Changing a nanobody's contacts with an AMP-binding enzyme C-terminal domain

The target is an AMP-binding enzyme C-terminal domain-containing protein from Actinomyces.

Target sequence: MQWIRRRDSLVKVRGHRISTLEVRFAVEACPEVIGCVIDVVGAEVDAAEMVAYIAVVDGFNDLGSIQSFVSSELPEYMLPDRWVIVDDFPLNSNGKYDLRLLRSF

Starting nanobody, numbered sequentially along the chain: QVQLQESGGGSVQAGGSLRLSCVASGSTTVMAIMDWYRQAPGKQRELVAGITSGGRTNYGDFVKGRFTISRDNAKNTVYLQMDSLKPEDTAVYYCAALEDLPLGFSRIYWGHGTQVTVSS

This is the structural model for those sequences.
């Protein structure tokens, strides 16, 4: 696994301080999730949105089960606002997840 | 399951033109976004151009009016007209698409890439 350790994994979303590492761990605990990157966009304009980029096992289609599982593990204010399934996580030249490309969508 | 297939790559002299195509098959849903990216050896993959299903476009700064993106929603196909090509445009060009899914999900697909080589 080529996860990038962030120096600051606490962000402010909708007036709450949220651990993106805790969100990532809850999402990765879902059996069909094989990879996860949590991103927060718009924090500087007080309109932050949390996006979960996830890779899932081949052929998996039960998207509601992912949301239900994570909802059972996290309080509502920690739930991602958007979910984006990625067949392959793009990697930058350092072999780390290329969040820049993921954000371009 | 959606698959993206690029075509139209090849070799051309500087100043020449190429037209890339990418078809998204395996879904009747119009892709919300279709993009072209490129990656030269030893460089990071970068956005060349993108287009929404409504026709709104954006371009990488290096394009400087030389490329034009367009799409045919009925065919789930995106095109990149590349004019005034330069040797520094040499790269593998990748199609990408975003599909909207139920329950607030979406999905990103990547194509396999097509080689563009521009000789001086």

The structures and the changes in binding described here were all predicted by computation; none was measured.

The first candidate carried two changes in CDR3: isoleucine in place of Ala97 and glutamate in place of Ile108. Predicted affinity for the target after this pair: greatly reduced, so the baseline stayed as it was. In the baseline, Ala97 made only slight contact with target Phe105. Ile108 lay against target Val84, Val86 and Phe105, and its backbone hydrogen-bonded with that of target Ile85. The model gave no reliable placement for the variant, so its new contacts cannot be read. Glutamate is a poor match for greasy neighbors, which may have contributed, but the pair cannot be split.

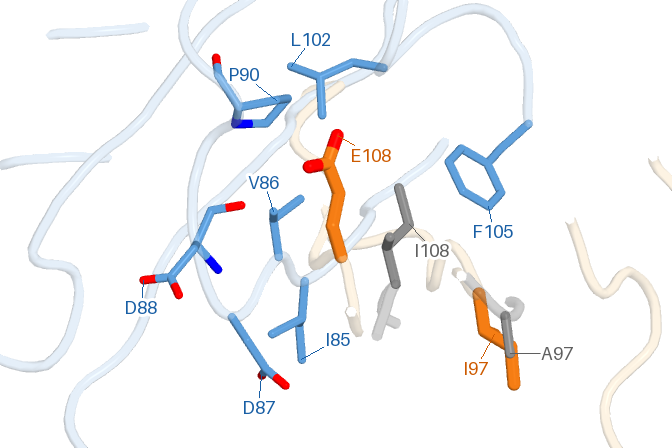
Glutamate in place of Ile108 and isoleucine in place of Ala97, laid onto the earlier design's pose, with the old side chains gray, the new ones orange and target Ile85, Val86, Asp87, Asp88, Pro90, Leu102 and Phe105 blue. These views use one predicted model apiece and draw its polar contacts as dashes; the text goes by what most predictions agree on, which may be fewer bonds.

The next candidate made three CDR3 changes: glutamine in place of Glu99, proline in place of Arg107 and aspartate in place of Ile108. This variant binds the target much worse, probably, and the baseline was kept. Glu99 had no steady contact with the target. Arg107 lay along target Ile85 and paired its positive charge with target Asp87, while Ile108 held the greasy contacts just described. Proline has no charge to offer Asp87, and aspartate is charged where isoleucine was not; either could have hurt. The predicted complex was too uncertain to show which did.

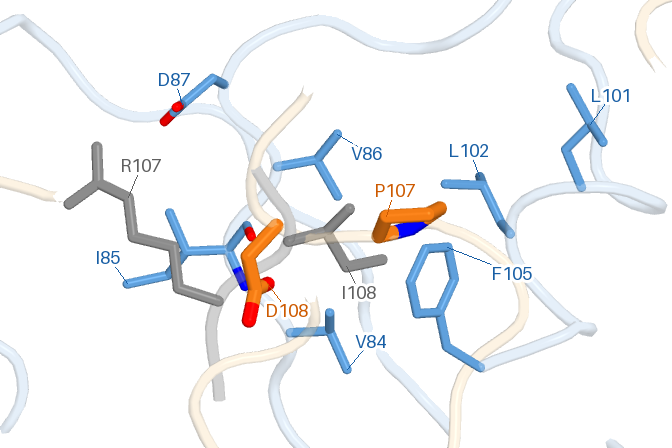
Aspartate in place of Ile108 and proline in place of Arg107, laid onto the earlier design's pose, with target Val84, Ile85, Val86, Asp87, Leu101, Leu102 and Phe105.

A third candidate combined alanine in place of Ile33 in CDR1 with two CDR3 changes, tyrosine in place of Phe105 and arginine in place of Ser106. The way I see it, this trio is a heavy predicted loss for binding, and the baseline did not move. Ile33 had rested on target Phe105. The binder's own Phe105 sat among target Leu63, Gln67, Trp83 and Ile85, and Ser106 paired backbone to backbone with target Trp83 and Ile85. Alanine offers less greasy surface than isoleucine, and tyrosine adds a polar hydroxyl to a mostly greasy site. Those are possible reasons only, since no dependable pose emerged.

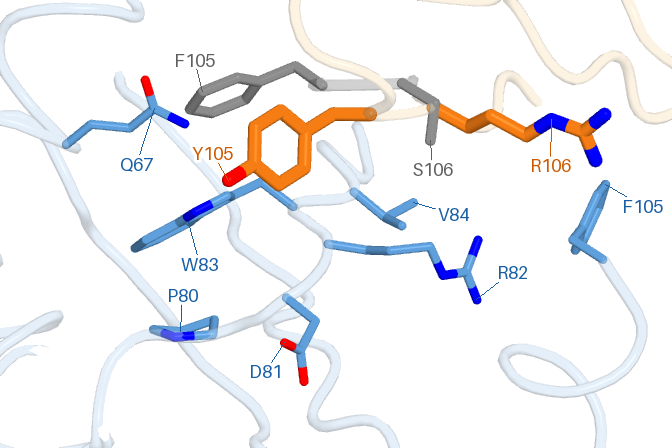
Tyrosine in place of Phe105 and arginine in place of Ser106, laid onto the earlier design's pose, with target Gln67, Pro80, Asp81, Arg82, Trp83, Val84 and Phe105.

Then came methionine in place of Leu98 and valine in place of Gly104, both in CDR3. There is reason to expect that these changes make binding to the target much weaker, and the baseline stood. Leu98 had packed against target Phe105, and Gly104 had made slight contact with target Trp83. Methionine is still greasy, so lost greasiness is not an obvious explanation. With no trustworthy pose for the variant, the contacts leave the result unexplained.

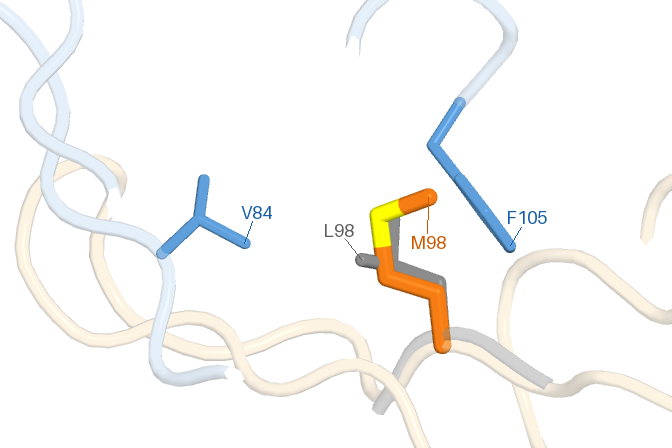
Methionine in place of Leu98, laid onto the earlier design's pose, with target Val84 and Phe105.

Another CDR3 candidate put tyrosine in place of Leu98, methionine in place of Phe105 and phenylalanine in place of Ile108. If these three are applied to the binder, predicted binding will go down steeply; the baseline was retained. All three positions had made greasy contacts: Leu98 with target Phe105, binder Phe105 with target Leu63, Gln67, Trp83 and Ile85, and Ile108 with target Val84, Val86 and Phe105. The replacements are largely greasy too, so a change of size or shape may matter here. The model did not settle on a pose that could test this.

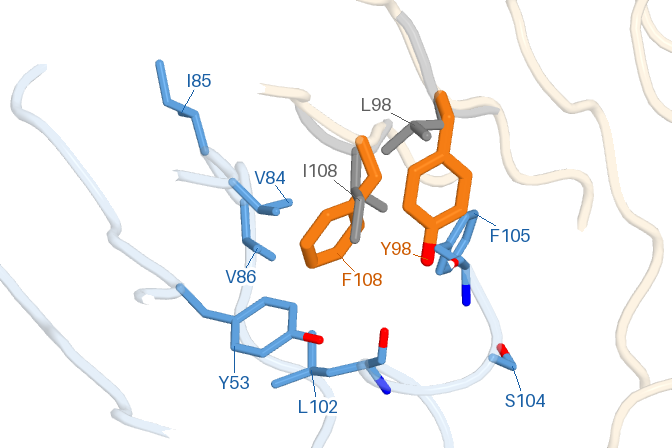
Phenylalanine in place of Ile108 and tyrosine in place of Leu98, laid onto the earlier design's pose, with target Tyr53, Val84, Ile85, Val86, Leu102, Ser104 and Phe105.

The following candidate put glycine in place of Leu103 and, again, glutamate in place of Ile108. Against the baseline, this variant roughly ties on predicted affinity, and it was not carried forward. Gly103 lost the packing of Leu103 on target Leu63 but kept the backbone hydrogen bond to target Gln67. Glu108 kept its backbone pairing with target Ile85 and packed on target Val86 and Leu101. The whole pose shifted: Asp35 gained contacts with target Leu101 and Ser104, while Tyr37 and Arg45 gave up some of theirs. New contacts may have offset lost ones. Glutamate at 108 is therefore not always ruinous in the predictions.

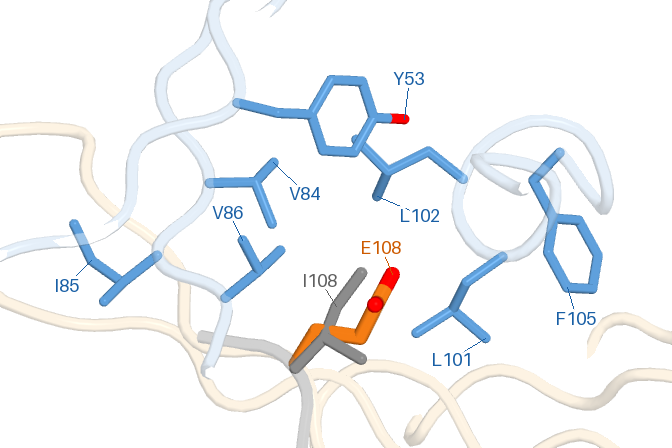
Glutamate in place of Ile108, with target Tyr53, Val84, Ile85, Val86, Leu101, Leu102 and Phe105.

Two neighbors in CDR3 changed next: tyrosine in place of Arg107 and tryptophan in place of Tyr109. Predicted affinity for the target after both changes: greatly reduced, with the baseline unchanged. Arg107 had packed on target Ile85 and formed a salt bridge with target Asp87, a residue that Tyr109 only grazed. Tyrosine cannot supply the positive charge, which is a likely part of the loss. The larger tryptophan may also have played a part, and the uncertain pose does not separate them.

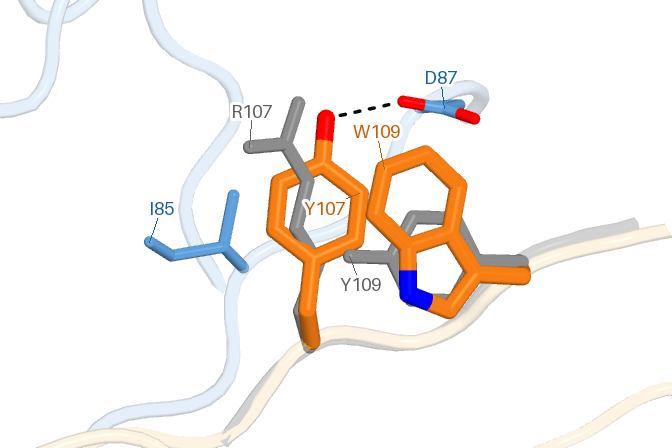
Tyrosine in place of Arg107 and tryptophan in place of Tyr109, with target Ile85 and Asp87.

The next candidate had methionine in place of Leu101 and tyrosine in place of Phe105, both in CDR3. It binds the target much worse, probably, and the baseline was kept. Leu101 had packed on target Leu63, which binder Phe105 also touched along with target Gln67, Trp83 and Ile85. Tyrosine's extra hydroxyl may be unwelcome in that mostly greasy site, as it may have been in the earlier trio. Leu101 changed at the same time, however, and the new contacts could not be modelled with confidence.

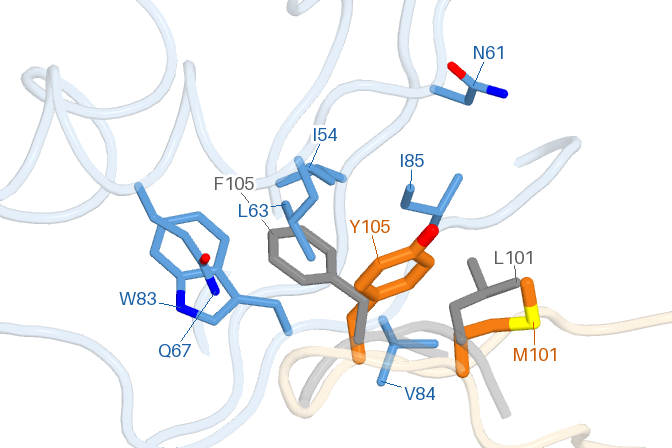
Tyrosine in place of Phe105 and methionine in place of Leu101, with target Ile54, Asn61, Leu63, Gln67, Trp83, Val84 and Ile85.

CDR3 then received arginine in place of Gly104 and histidine in place of Tyr109. The way I see it, this pair is a predicted gain for binding, and it became the new baseline. Gly104 had barely met target Trp83. Arg104 hydrogen-bonded through its side chain to the backbone of target Asp81, and its own backbone paired with that of target Trp83. His109 lost the slight contact Tyr109 had with target Asp87. The long, polar arginine side chain probably helped by adding a contact glycine could not make, though histidine's share is unknown.

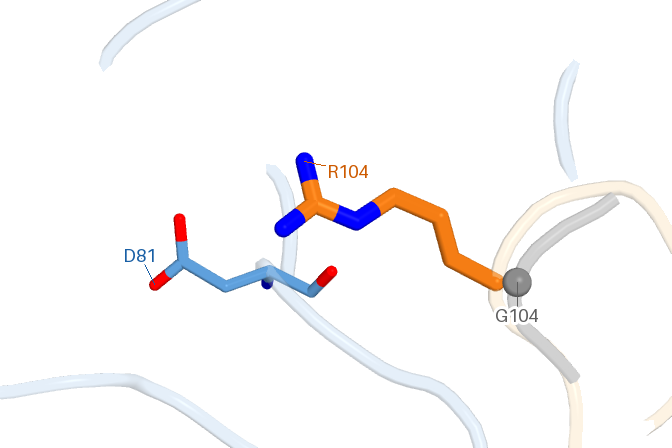
Arginine in place of Gly104, with target Asp81.

On that baseline, a candidate placed asparagine in place of Leu103, lysine in place of Arg107 and glutamate in place of Ile108. There is reason to expect that this set makes binding to the target weaker, and the baseline held. Asn103 kept the backbone hydrogen bond to target Gln67 but not the packing on target Leu63. Lys107 stayed on target Ile85 and formed a salt bridge with target Asp87. Glu108 kept its backbone pairing with target Ile85 and exchanged packing on target Val84 for packing on Val86. The pose shifted, and Tyr37 and Leu101 lost their packing on target Leu101 and Leu63. Lost greasy contact is a reasonable explanation, though not one that can be pinned on a single change.

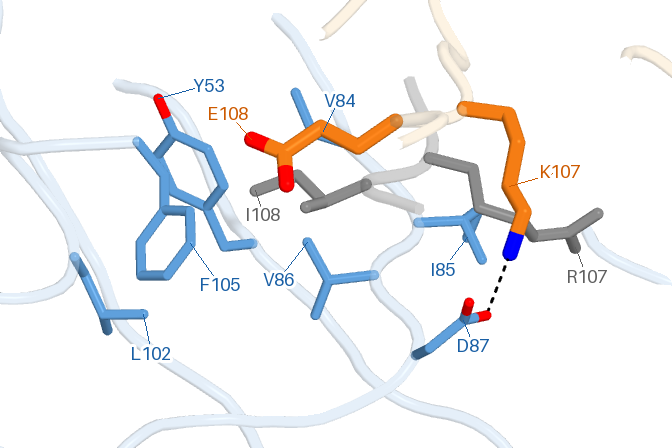
Glutamate in place of Ile108 and lysine in place of Arg107, with target Tyr53, Val84, Ile85, Val86, Asp87, Leu102 and Phe105.

Serine in place of Thr29 in CDR1 was paired with glutamate in place of Leu98 in CDR3. If both are applied to the binder, predicted binding will go up; the pair was carried into the baseline. Residue 29 had no steady contact before or after. Leu98 had only brushed target Val84, whereas Glu98 formed a salt bridge with target Arg82. Opposite charges attract, so glutamate is the likelier source of the gain. Leu47 also came to pack on target Ser104.

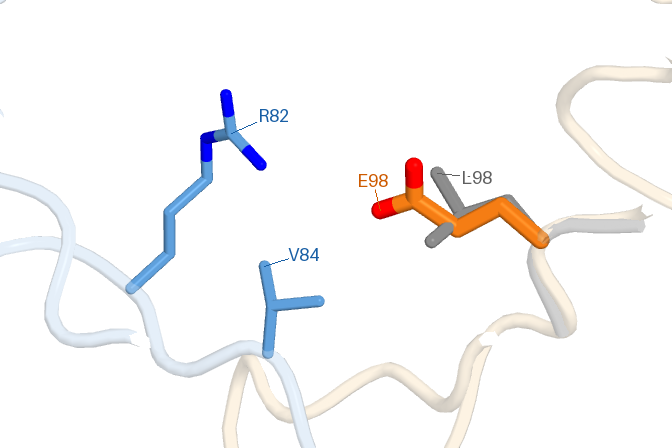
Glutamate in place of Leu98, with target Arg82 and Val84.

The next candidate joined leucine in place of Arg56 in CDR2 to glutamine in place of Ile108 in CDR3. Against the baseline, this variant loses heavily on predicted affinity, so nothing was carried forward. Leu56 packed on target Phe105 just as Arg56 had. Gln108 kept the backbone pairing with target Ile85 and the packing on target Val86, lost the packing on target Val84 and Leu102, and gained a side-chain hydrogen bond to the backbone of target Leu102. The polar glutamine may suit this greasy patch less well than isoleucine, but the modest change in contacts does not account for so large a drop.

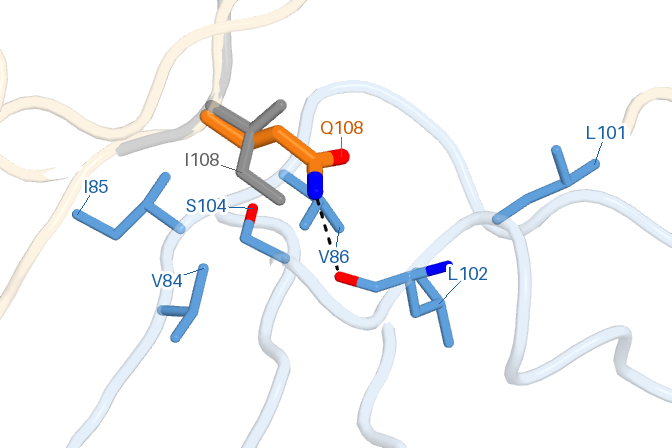
Glutamine in place of Ile108, with target Val84, Ile85, Val86, Leu101, Leu102 and Ser104.

Three changes followed: threonine in place of Ile33 and isoleucine in place of Asp35, both in CDR1, and glutamine in place of Glu99 in CDR3. Predicted affinity for the target after all three: improved, and they joined the baseline. Thr33 still packed on target Phe105. Ile35 gave up Asp35's hydrogen bond to target Ser104 but packed on both Ser104 and Phe105. Residue 99 had no steady contact either way. Elsewhere, Arg45 gained a side-chain hydrogen bond to the backbone of target Leu91, Ala96 and Glu98 packed on target Phe105, and Ile108 left target Val86. Placing a greasy side chain against Phe105 is a plausible reason for the gain, with credit shared among the three.

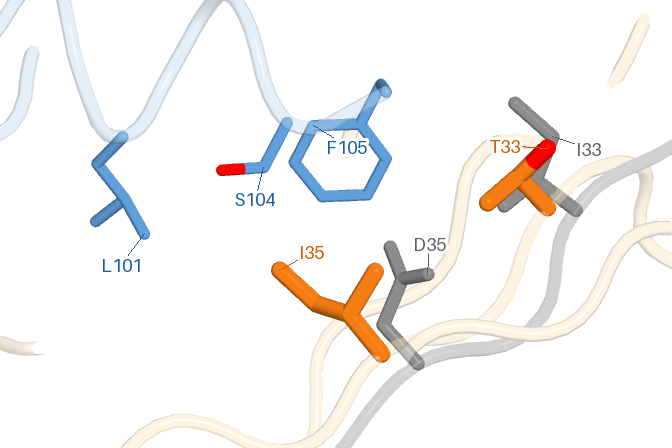
Isoleucine in place of Asp35 and threonine in place of Ile33, with target Leu101, Ser104 and Phe105.

A further CDR3 candidate had lysine in place of Arg104 and valine in place of Ser106. It binds the target much worse, probably, and the baseline remained. Arg104 had held the backbone of target Asp81, packed on target Arg82 and paired backbone to backbone with target Trp83; Lys104 made only light contact with Trp83. Val106 kept its backbone pairing with target Trp83 and Ile85 and added packing on Val84. Lysine has the same charge as arginine, so charge alone seems not to secure this spot. Binder Phe105 and Trp110 also lost contacts with target Ile66 and Val86, while Ile108 gained one with Val86.

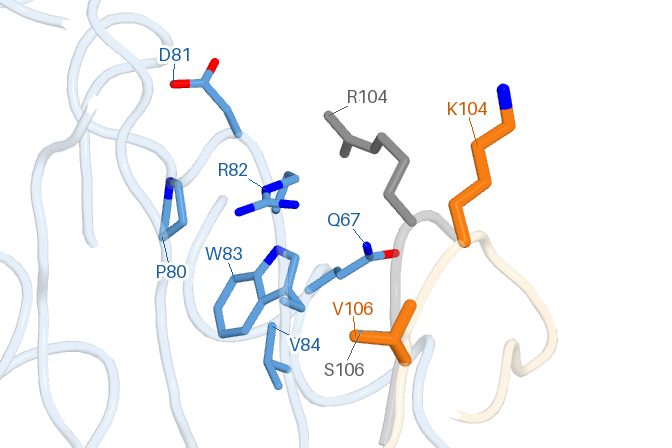
Valine in place of Ser106 and lysine in place of Arg104, with target Gln67, Pro80, Asp81, Arg82, Trp83 and Val84.

Next, glutamine took the place of Ala97 and asparagine the place of Arg104. The way I see it, this pair is a large predicted loss for binding, and the baseline stayed put. Gln97, like Ala97, made only slight contact with target Phe105. Asn104 kept the backbone pairing with target Trp83 but lost both the hydrogen bond to the backbone of target Asp81 and the packing on target Arg82. Asparagine is shorter than arginine, which may explain those losses. Thr33, Arg45 and Trp110 each lost a contact too, with target Phe105, the backbone of Leu91 and Val86.

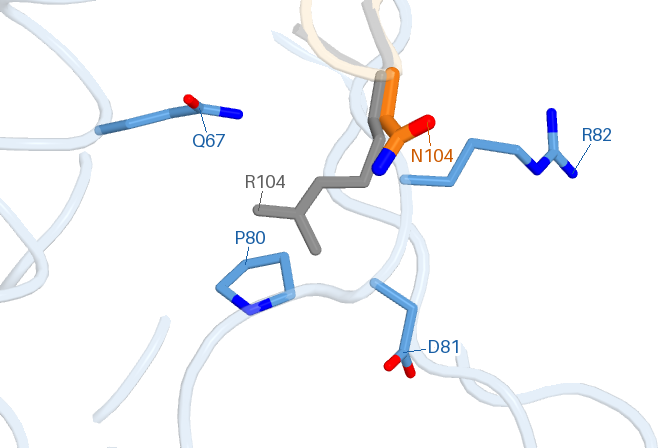
Asparagine in place of Arg104, with target Gln67, Pro80, Asp81 and Arg82.

One more CDR3 candidate carried valine in place of Glu98 and leucine in place of Arg104. There is reason to expect that this pair makes binding to the target much weaker, and the baseline was not replaced. Val98 still packed on target Phe105 but lost the salt bridge with target Arg82. Leu104 kept its packing on Arg82 and its backbone pairing with target Trp83, without the hydrogen bond to the backbone of Asp81. Both replacements are greasy and uncharged, so the lost polar contacts are a likely cause. Thr33, binder Phe105 and Trp110 also lost packing on target Phe105, Ile66 and Leu102.

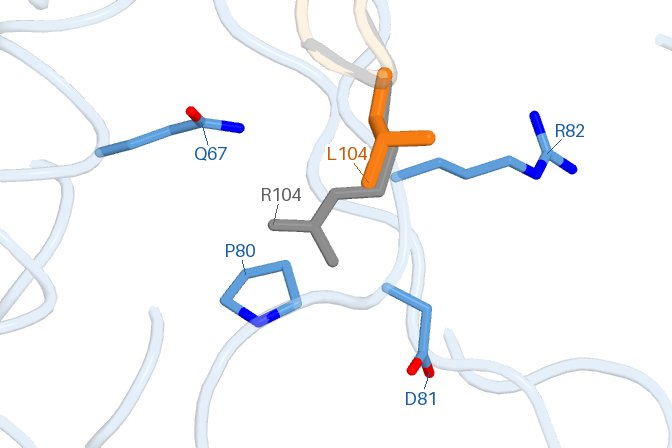
Leucine in place of Arg104, with target Gln67, Pro80, Asp81 and Arg82.

The best design overall was the baseline set by threonine at 33, isoleucine at 35 and glutamine at 99, together with the changes carried forward before them. It is predicted to bind far better than the starting nanobody.

Final nanobody: QVQLQESGGGSVQAGGSLRLSCVASGSTSVMATMIWYRQAPGKQRELVAGITSGGRTNYGDFVKGRFTISRDNAKNTVYLQMDSLKPEDTAVYYCAAEQDLPLRFSRIHWGHGTQVTVSS

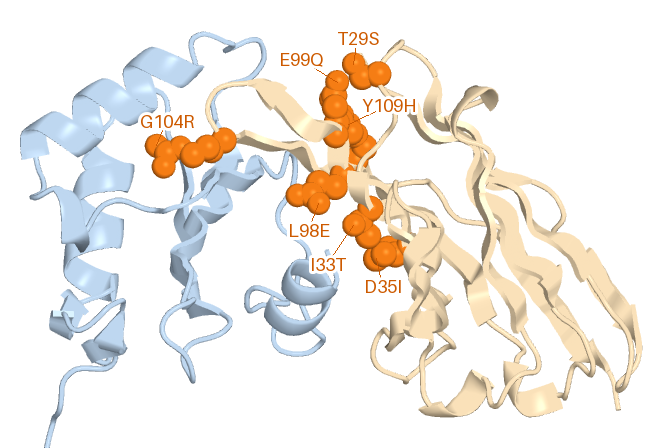
The whole final complex, with the target pale blue, the binder pale orange and the side chains that differ from the start shown as orange spheres.

What the predictions favor is a binder that meets this target mainly through CDR3, with greasy and charged side chains each in their place. Phenylalanine at 105 fills the site formed by target Leu63, Ile66, Gln67, Trp83 and Ile85; tyrosine and methionine there appeared only in candidates that fell far. Leucines at 101 and 103 add packing on target Leu63. Position 103 looks more forgiving, since glycine appeared there in a candidate that roughly tied. Isoleucine suits 108, beside target Val84 and Phe105. Aspartate, phenylalanine and glutamine came with large losses, while glutamate's results ranged from a tie to a large loss, depending on its company.

The charged positions are more specific. Arginine at 104 reaches the backbone of target Asp81, and every candidate that replaced it lost that contact and fell far, though each also carried a second change. Glutamate at 98 pairs with target Arg82. Arginine at 107 pairs with target Asp87; lysine can make the same pairing, but it was tried only within a weaker combination. In CDR1, threonine at 33 and isoleucine at 35 sit well against target Phe105. Arg45 and Trp110, never varied here, also make several contacts in the final model.

The things to avoid follow, with doubt wherever changes came together: removing the positive charge at 107, trading arginine at 104 for a shorter or greasy side chain or even for lysine, and altering the phenylalanine at 105. Isoleucine or glutamine at 97, and arginine or valine at 106, also appeared only in candidates with large predicted losses, so keeping the small alanine and serine there is the cautious choice.